# Nanobody substitutions at the interface with a bacterial SnoaL-like protein

The target is a bacterial SnoaL-like domain-containing protein.

Target sequence: MPNPESDRIAIRALIENWALWRDAGDWERFATVWHPVDGWMSATWFQGPAAEFIEQSRRGFDAGVSILHFLGGHTADVVGDRAVAQTKMTISQRASVDGVEVDVTCTGRFYDFLGRHGDSWTIVRRQPIYEKDRLDVVDPSTTLELDADLLRRFPTGYRHLGYLQTKAGFTVKPGLPGLKGEAVERLYQEGEKWLAGSQTAGDPR

Starting nanobody, numbered sequentially along the chain: QVQLVESGGALVQPGGSLRLSCAASGFTLSKFTNRWYRQAPGKEREWVAGMVRSRGSTSYEDSVKGRFTISRDDARNTVYLQMNSLKPEDTAVYYCNVADNVEYWGQGTQVTVSS

Predicted starting complex, target first:
């Protein structure tokens, strides 16, 4: 018989599967972590239904986009068939910027709204919280000058990730949640509404 | 037997106030997330307010925030919805709901906001 601790274990496993299956290109299994109707992803470079996120991620993976996810500490609040989870994470993306190979490391949290579909937990909405990042040249004997105006388009939490992704041809959304501010405070309020019974997991659209 | 019974619904003029009550028997409200929903004629039931068990926090649907307040009296095992600045759009049957592993609903109480 399920209990709150069993639910927390299942949710943790779901979130770990998300990262490993996505990073491995296991798109068939990756699709199973999402709510099949309501799943929604809000990343720096994509905001939309999970089915579209999966397809765009597959296309990027097949084209050689190098993104990895590293997970850390985890917590979840479970109320009936609903949950809110936070998972420490690092996004590591390698790419070439102006002919120079770089690594961007962006650390923060996955903020996940979860609901049951049948007997399984699924992600209804994921909103990452971007807390800090940095860009390093891979060959320390090289130098790279960054466009300060482009860096200023993005909050400090994903400034270099947004820079890298913009130079790579993606449209990057400004104003996403960071460690502090109105965007992350609204996200916390949406999480409380979700647990309290709101019909939707906030207003991602 | 487990039961939720709403009361306090009435006819009131726009701008008026009402307090709805939901008395629970057969279980302890404070061990559950307590919620209020409403359903207008011909519409789907919609969430109005909730009090989350694990955090003790309250949350509201955007259209009622600042006007409605959910509260609970543990001694009376009763949850309340204080409704101020009522509008015709608030006309509905209001339902009390509790959720954890099991979900219970009350029978509803009618609120009508009309001139």

All structures and outcomes described here are computed predictions, and none is an experimental measurement.

## CDR3 and the contacts around the target helix

Round 1 changes the binder's alanine 99 to valine, in CDR3, where the alanine only grazes target Val79. Relative to the starting design, the substitution is predicted to favor complex formation. Val99 lightly contacts target Val79 and Gly80, while binder Trp47 loses a backbone hydrogen bond to target Gln199. The branched side chain may fit better against this nonpolar spot, and Val99 is carried forward in the running best.

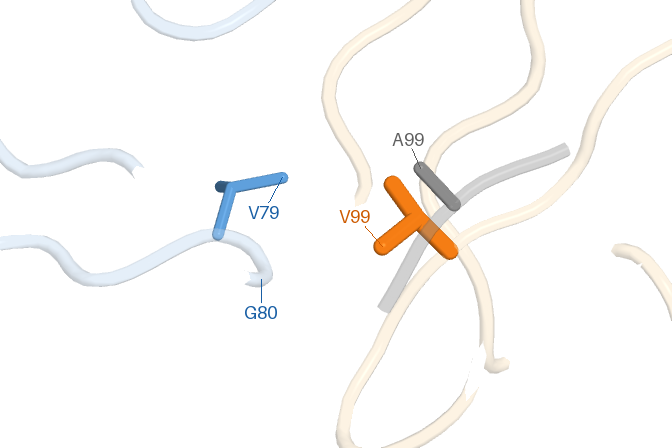
Alanine 99 to valine beside target Val79 and Gly80, with the old side chain gray, the new one orange and target residues blue. Here and below, any dashes link polar atoms that lie close in one sampled model; the text follows the consensus of the predictions, so the two can differ.

Round 2 changes serine 57 to leucine in CDR2, replacing a hydrogen-bond partner of target Glu192. The variant is predicted to associate less readily than the running best. Leu57 rests against Glu192 without that bond, and binder Arg55 stops packing against the same glutamate. The new nonpolar contact probably does not repay these losses.

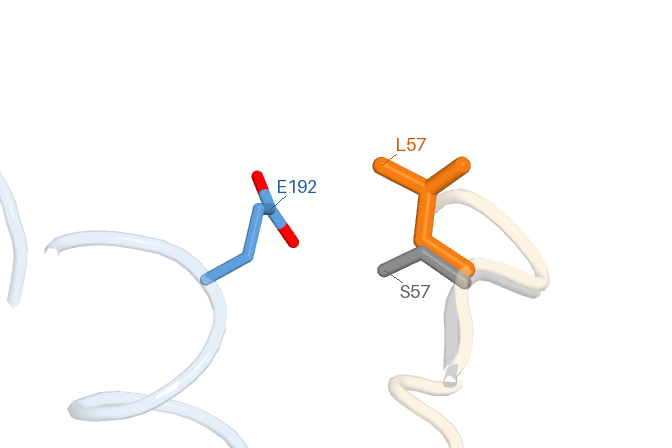
Serine 57 to leucine beside target Glu192.

Round 3 changes arginine 35 to methionine in CDR1. The arginine hydrogen-bonds to the backbone of target Ala196 and lies against Ala196 and Gly197, close to the like charge of target Arg82. Modelled binding moves sharply downward, and the variant has no reliable placement on the target. Methionine cannot donate the hydrogen bond, which likely matters more than any relief of charge repulsion.

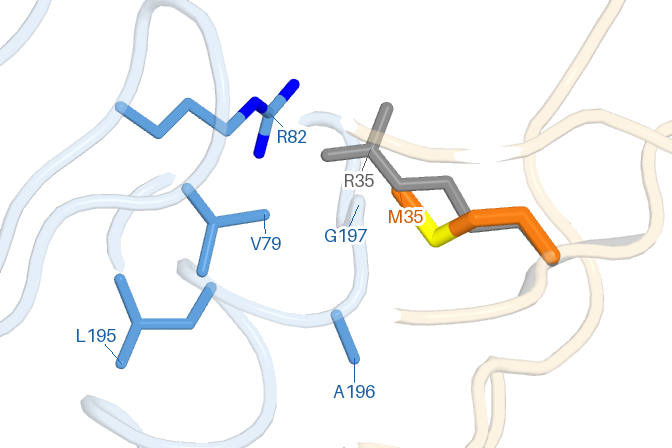
Arginine 35 to methionine, laid onto the earlier design's pose, with target Arg82, Ala196 and Gly197.

Round 4 changes serine 59 to glutamate, at a CDR2 position that sits against target Lys193. Predicted binding is essentially flat, so Ser59 stays. Glu59 hydrogen-bonds to target Gln189 and contacts Glu192, Lys193 and Ala196. It also brings a negative charge close to Glu192, which may cancel the benefit of the added contacts.

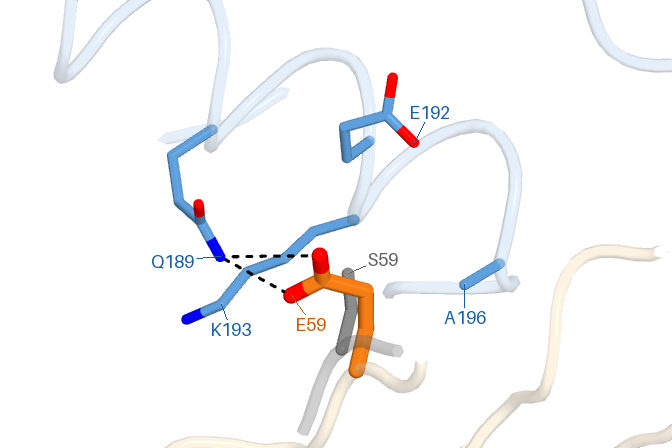
Serine 59 to glutamate with target Gln189, Glu192, Lys193 and Ala196.

Round 5 changes arginine 55 to asparagine in CDR2. The arginine forms salt bridges with target Asp77 and Glu192 and also packs against the latter. Predicted affinity declines, and the bound arrangement becomes uncertain. A short, neutral amide is probably a poor replacement for a long, positive side chain between these acidic residues.

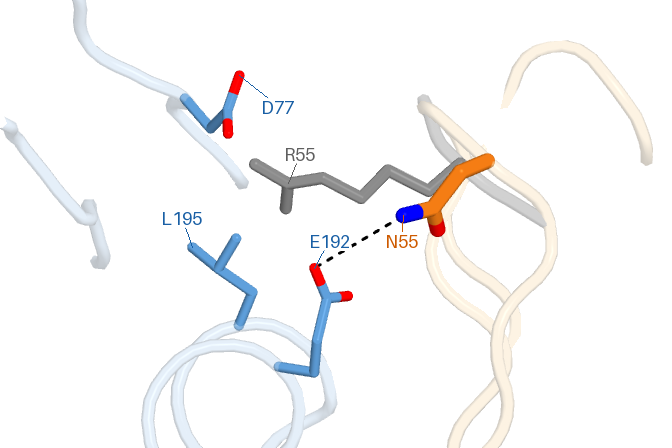
Arginine 55 to asparagine with target Asp77, Glu192 and Leu195.

Round 6 changes asparagine 101 to threonine, where CDR3 meets Pro4 near the target's N terminus. In the prediction, the substitution seems to leave complex formation about the same, and it is not kept. Thr101 lies against Pro4 as the asparagine does, suggesting that this contact does not require an amide.

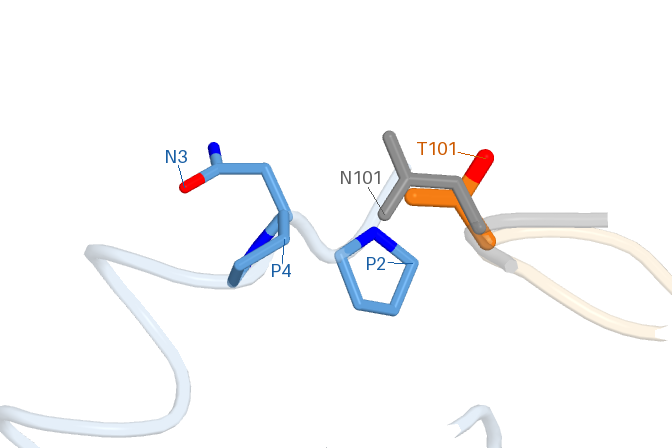
Asparagine 101 to threonine beside target Pro2, Asn3 and Pro4.

Round 7 changes valine 52 to alanine in CDR2. The valine packs against Leu195 and Ala196 at the end of a target helix. The variant is expected to associate far less readily than the running best, and no dependable complex emerges. Trimming the valine's methyl groups likely leaves a gap at an important hydrophobic contact.

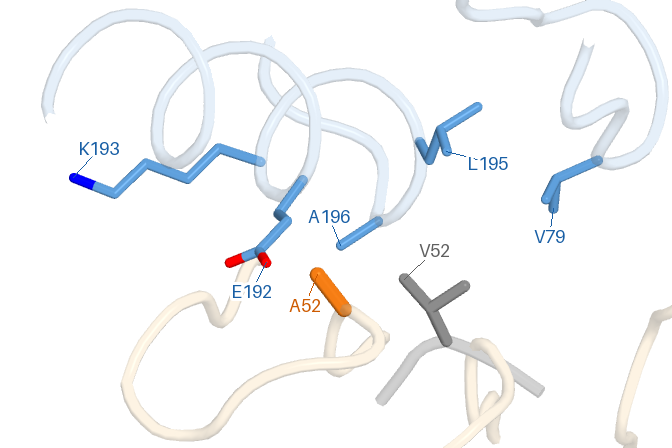
Valine 52 to alanine with target Val79, Leu195 and Ala196.

Round 8 changes serine 57 to tyrosine, again replacing the binder residue that hydrogen-bonds to target Glu192. Computed binding moves far below that of the running best. The variant cannot be placed with confidence, so its contacts offer no explanation. The ring may give up the serine's bond without finding a compensating fit.

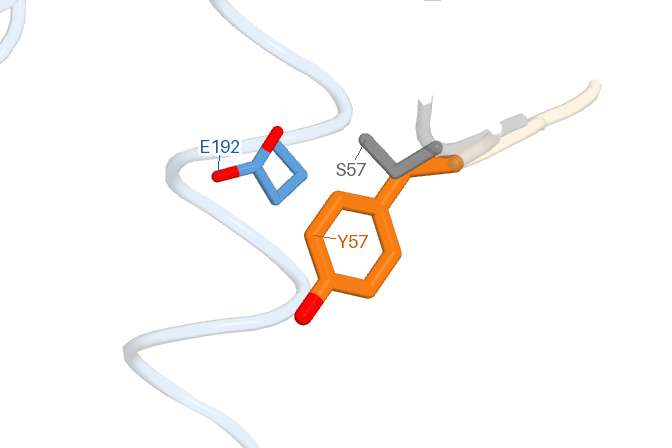
Serine 57 to tyrosine beside target Glu192.

## CDR1 and its surroundings

Round 9 changes asparagine 34 to leucine, at a CDR1 position with no persistent target contact. Predicted binding is up, and Leu34 joins Val99 in the running best. The leucine makes no lasting contact either, and a backbone hydrogen bond between binder Asp100 and target Gly80 disappears. The contacts therefore do not explain the gain, although better packing within the nanobody is one possibility.

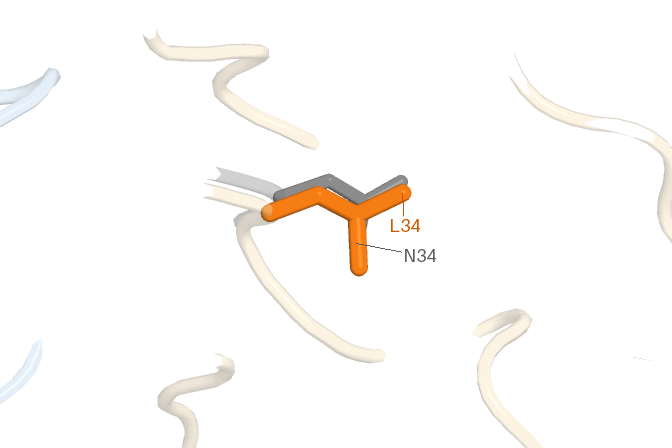
Asparagine 34 to leucine, with no target residue close enough to be drawn.

Round 10 changes arginine 35 to isoleucine. In the running best, this arginine hydrogen-bonds to the backbone of both target Leu195 and Ala196 and packs against Ala196 and Gly197. Predicted affinity declines steeply, with no well-defined binding mode. Like methionine, isoleucine has no side-chain donor, which supports the inference that the backbone bonds anchor the binder.

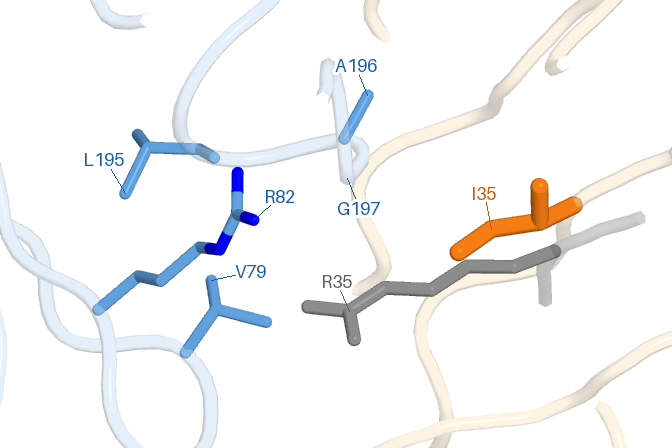
Arginine 35 to isoleucine with target Arg82, Leu195, Ala196 and Gly197.

Round 11 changes valine 99 to alanine, restoring the starting residue where the valine brushes target Val79 and Gly80. Relative to the running best, the reversal is predicted to strongly disfavor complex formation, and the binder's position becomes uncertain. The direction agrees with round 1, but the effect is larger now that Leu34 is present. Such light contacts do not account for its size, so the valine may also help to shape CDR3.

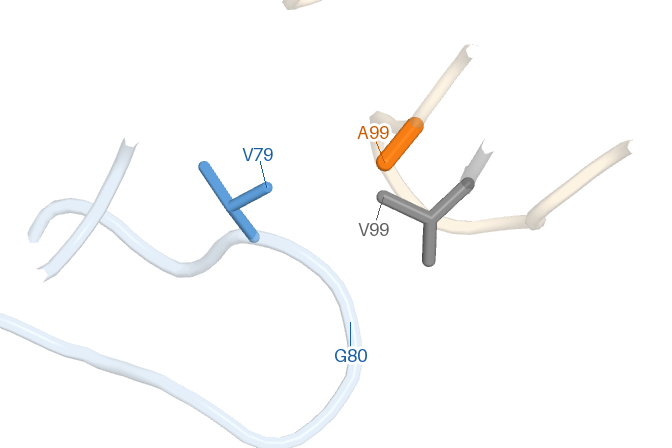
Valine 99 to alanine beside target Val79 and Gly80.

Round 12 changes glycine 50 to lysine in CDR2, where the glycine just reaches target Ala196. The variant is predicted to associate much less readily than the running best and has no trustworthy pose. The absence of a side chain here probably lets the target helix approach closely, and lysine would intrude on that space.

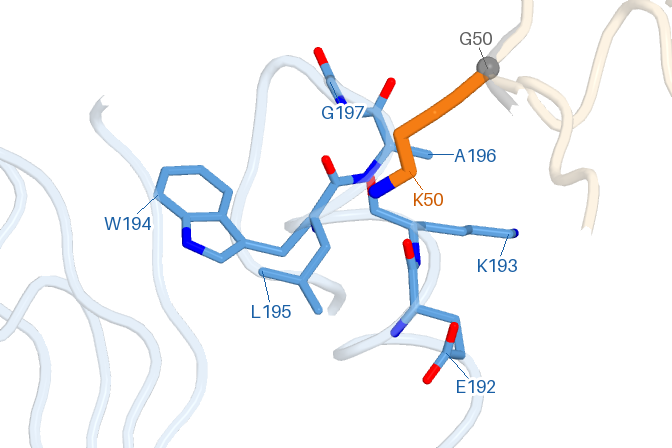
Glycine 50 to lysine, laid onto the earlier design's pose, with target residues Glu192 through Gly197.

Round 13 changes asparagine 101 to aspartate. The binder's asparagine now only skims target Met1, Pro2, Asn3 and Pro4. Modelled binding moves neither clearly up nor down, and Asn101 remains. Asp101 keeps faint contact with target Pro2 and Pro4. Together with the threonine result, this suggests a peripheral position that tolerates small polar or acidic residues.

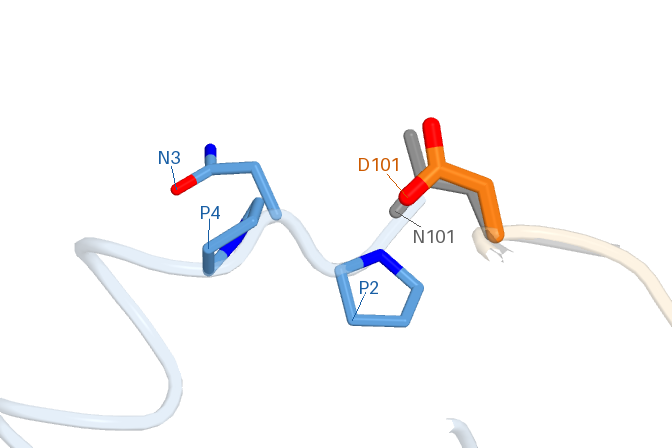
Asparagine 101 to aspartate beside target Pro2, Asn3 and Pro4.

Round 14 changes threonine 33 to serine in CDR1, where the threonine packs against target Val79. Predicted affinity improves, and Ser33 is carried forward with Leu34 and Val99. The serine makes only slight contact with Val79, but binder Val99 now packs against that residue, and binder Arg55 gains packing against target Asp77. Removing a methyl group may allow the neighboring loops to settle closer to the target strand.

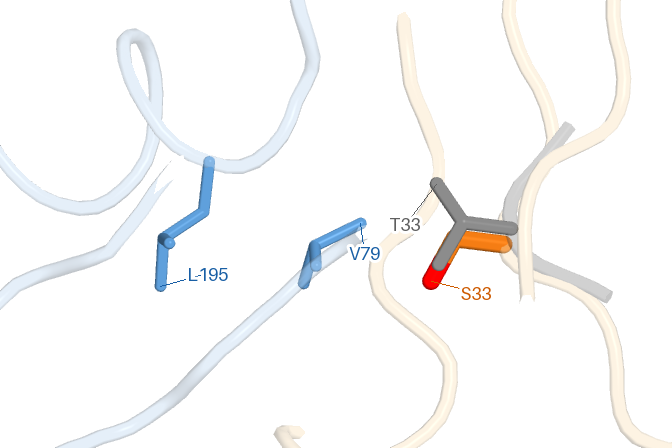
Threonine 33 to serine with target Val79 and Leu195.

## Positions facing the target helix

Round 15 changes glycine 50 to phenylalanine, at the binder's glancing contact with target Ala196. Predicted binding is sharply down, and no convincing bound arrangement is found. An aromatic ring fares as poorly as the flexible, charged lysine, which points to lack of room as the likely shared cause.

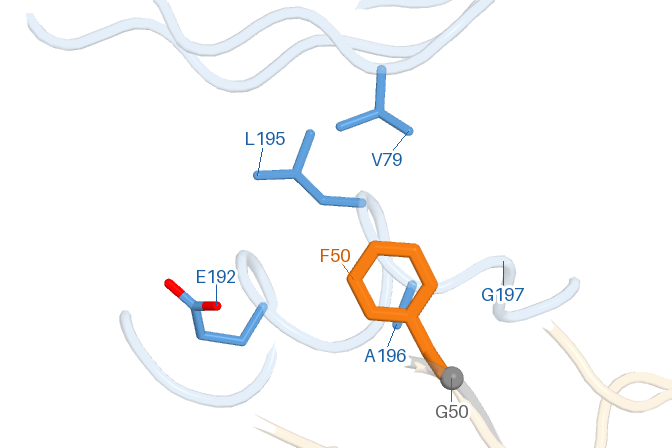
Glycine 50 to phenylalanine, laid onto the earlier design's pose, with target Leu195, Ala196 and Gly197.

Round 16 changes serine 57 to tryptophan, removing the hydroxyl at the position that hydrogen-bonds to target Glu192. Predicted affinity holds roughly steady, and Ser57 is retained. Trp57 lies against target Glu192 and Leu195. Binder Arg55 loses its salt bridge and packing with Glu192, and binder Val99 loses its packing with target Val79. Reaching Leu195, a contact not seen with leucine or established for tyrosine, may offset these losses. Size alone does not explain the results at this position.

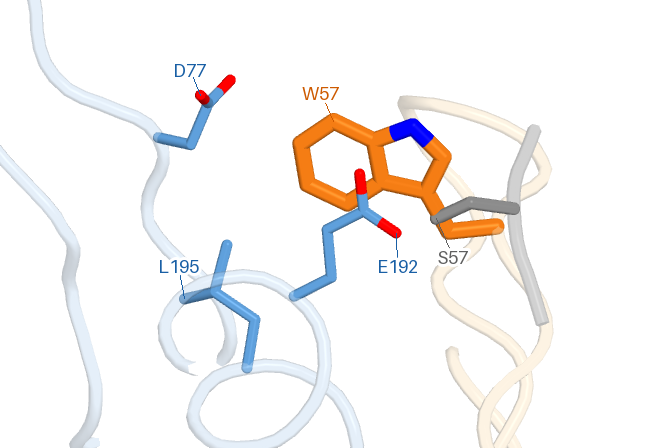
Serine 57 to tryptophan with target Asp77, Glu192 and Leu195.

Round 17 changes arginine 35 to leucine. The arginine still bonds to the backbone of target Leu195 and Ala196 and rests against Ala196 and Gly197. The substitution is predicted to strongly disfavor complex formation, leaving the binder without a reliable placement. As with methionine and isoleucine, a nonpolar side chain apparently cannot replace arginine's reach and hydrogen bonding.

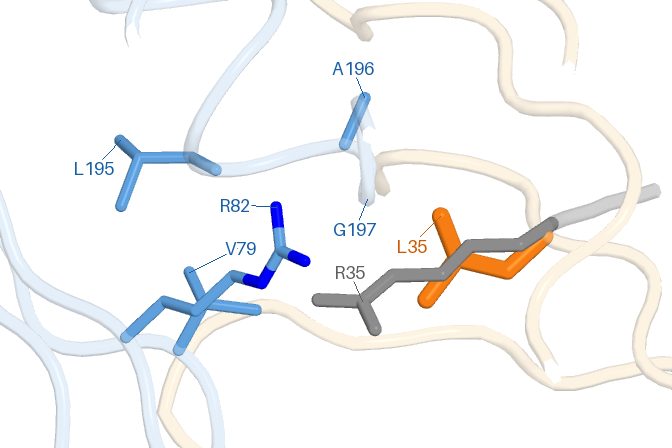
Arginine 35 to leucine with target Arg82, Leu195, Ala196 and Gly197.

## The interface as a whole

The best design overall comes from round 14 and combines threonine 33 to serine, asparagine 34 to leucine and alanine 99 to valine. Its predicted binding is far better than that of the starting nanobody, and its interface is modelled with confidence.

Final sequence: QVQLVESGGALVQPGGSLRLSCAASGFTLSKFSLRWYRQAPGKEREWVAGMVRSRGSTSYEDSVKGRFTISRDDARNTVYLQMNSLKPEDTAVYYCNVVDNVEYWGQGTQVTVSS

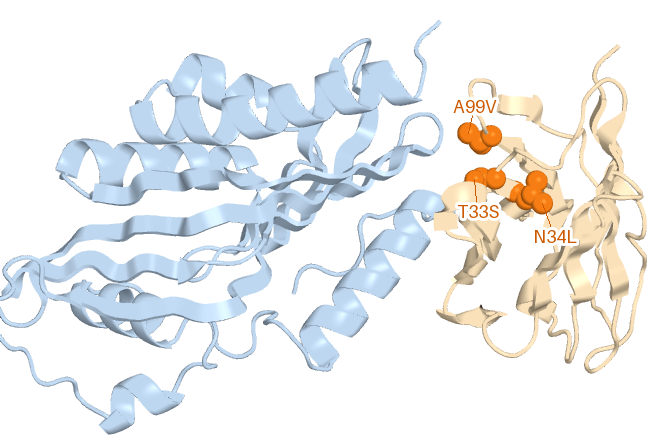
The whole final complex, with the target pale blue, the binder pale orange and the side chains that differ from the start as orange spheres.

The predictions favor a binder that holds the end of the target helix, around Leu195 and Ala196, through backbone hydrogen bonds and close packing. On the binder, this calls for arginine at position 35 despite the nearby target Arg82, valine's hydrophobic bulk at 52, and glycine at 50, probably for clearance. A long, positive side chain at 55 is favored for bridging target Asp77 and Glu192.

The binder's framework also contributes, although no substitution tests it. Tyr37, Arg45 and Trp47 engage the target's helix end and following loop through Gln199, and binder Asp62 pairs with target Lys193.

Near target Val79, the predictions prefer valine at binder position 99 and the small serine at 33, with leucine at 34 apparently helping indirectly. Serine suits position 57, where tryptophan does about as well. Glutamate at 59 and threonine or aspartate at 101 are tolerated without clear gain. The predictions argue against nonpolar replacements for binder Arg35, large side chains at 50, alanine at 52 or 99, asparagine at 55, and leucine or tyrosine at 57.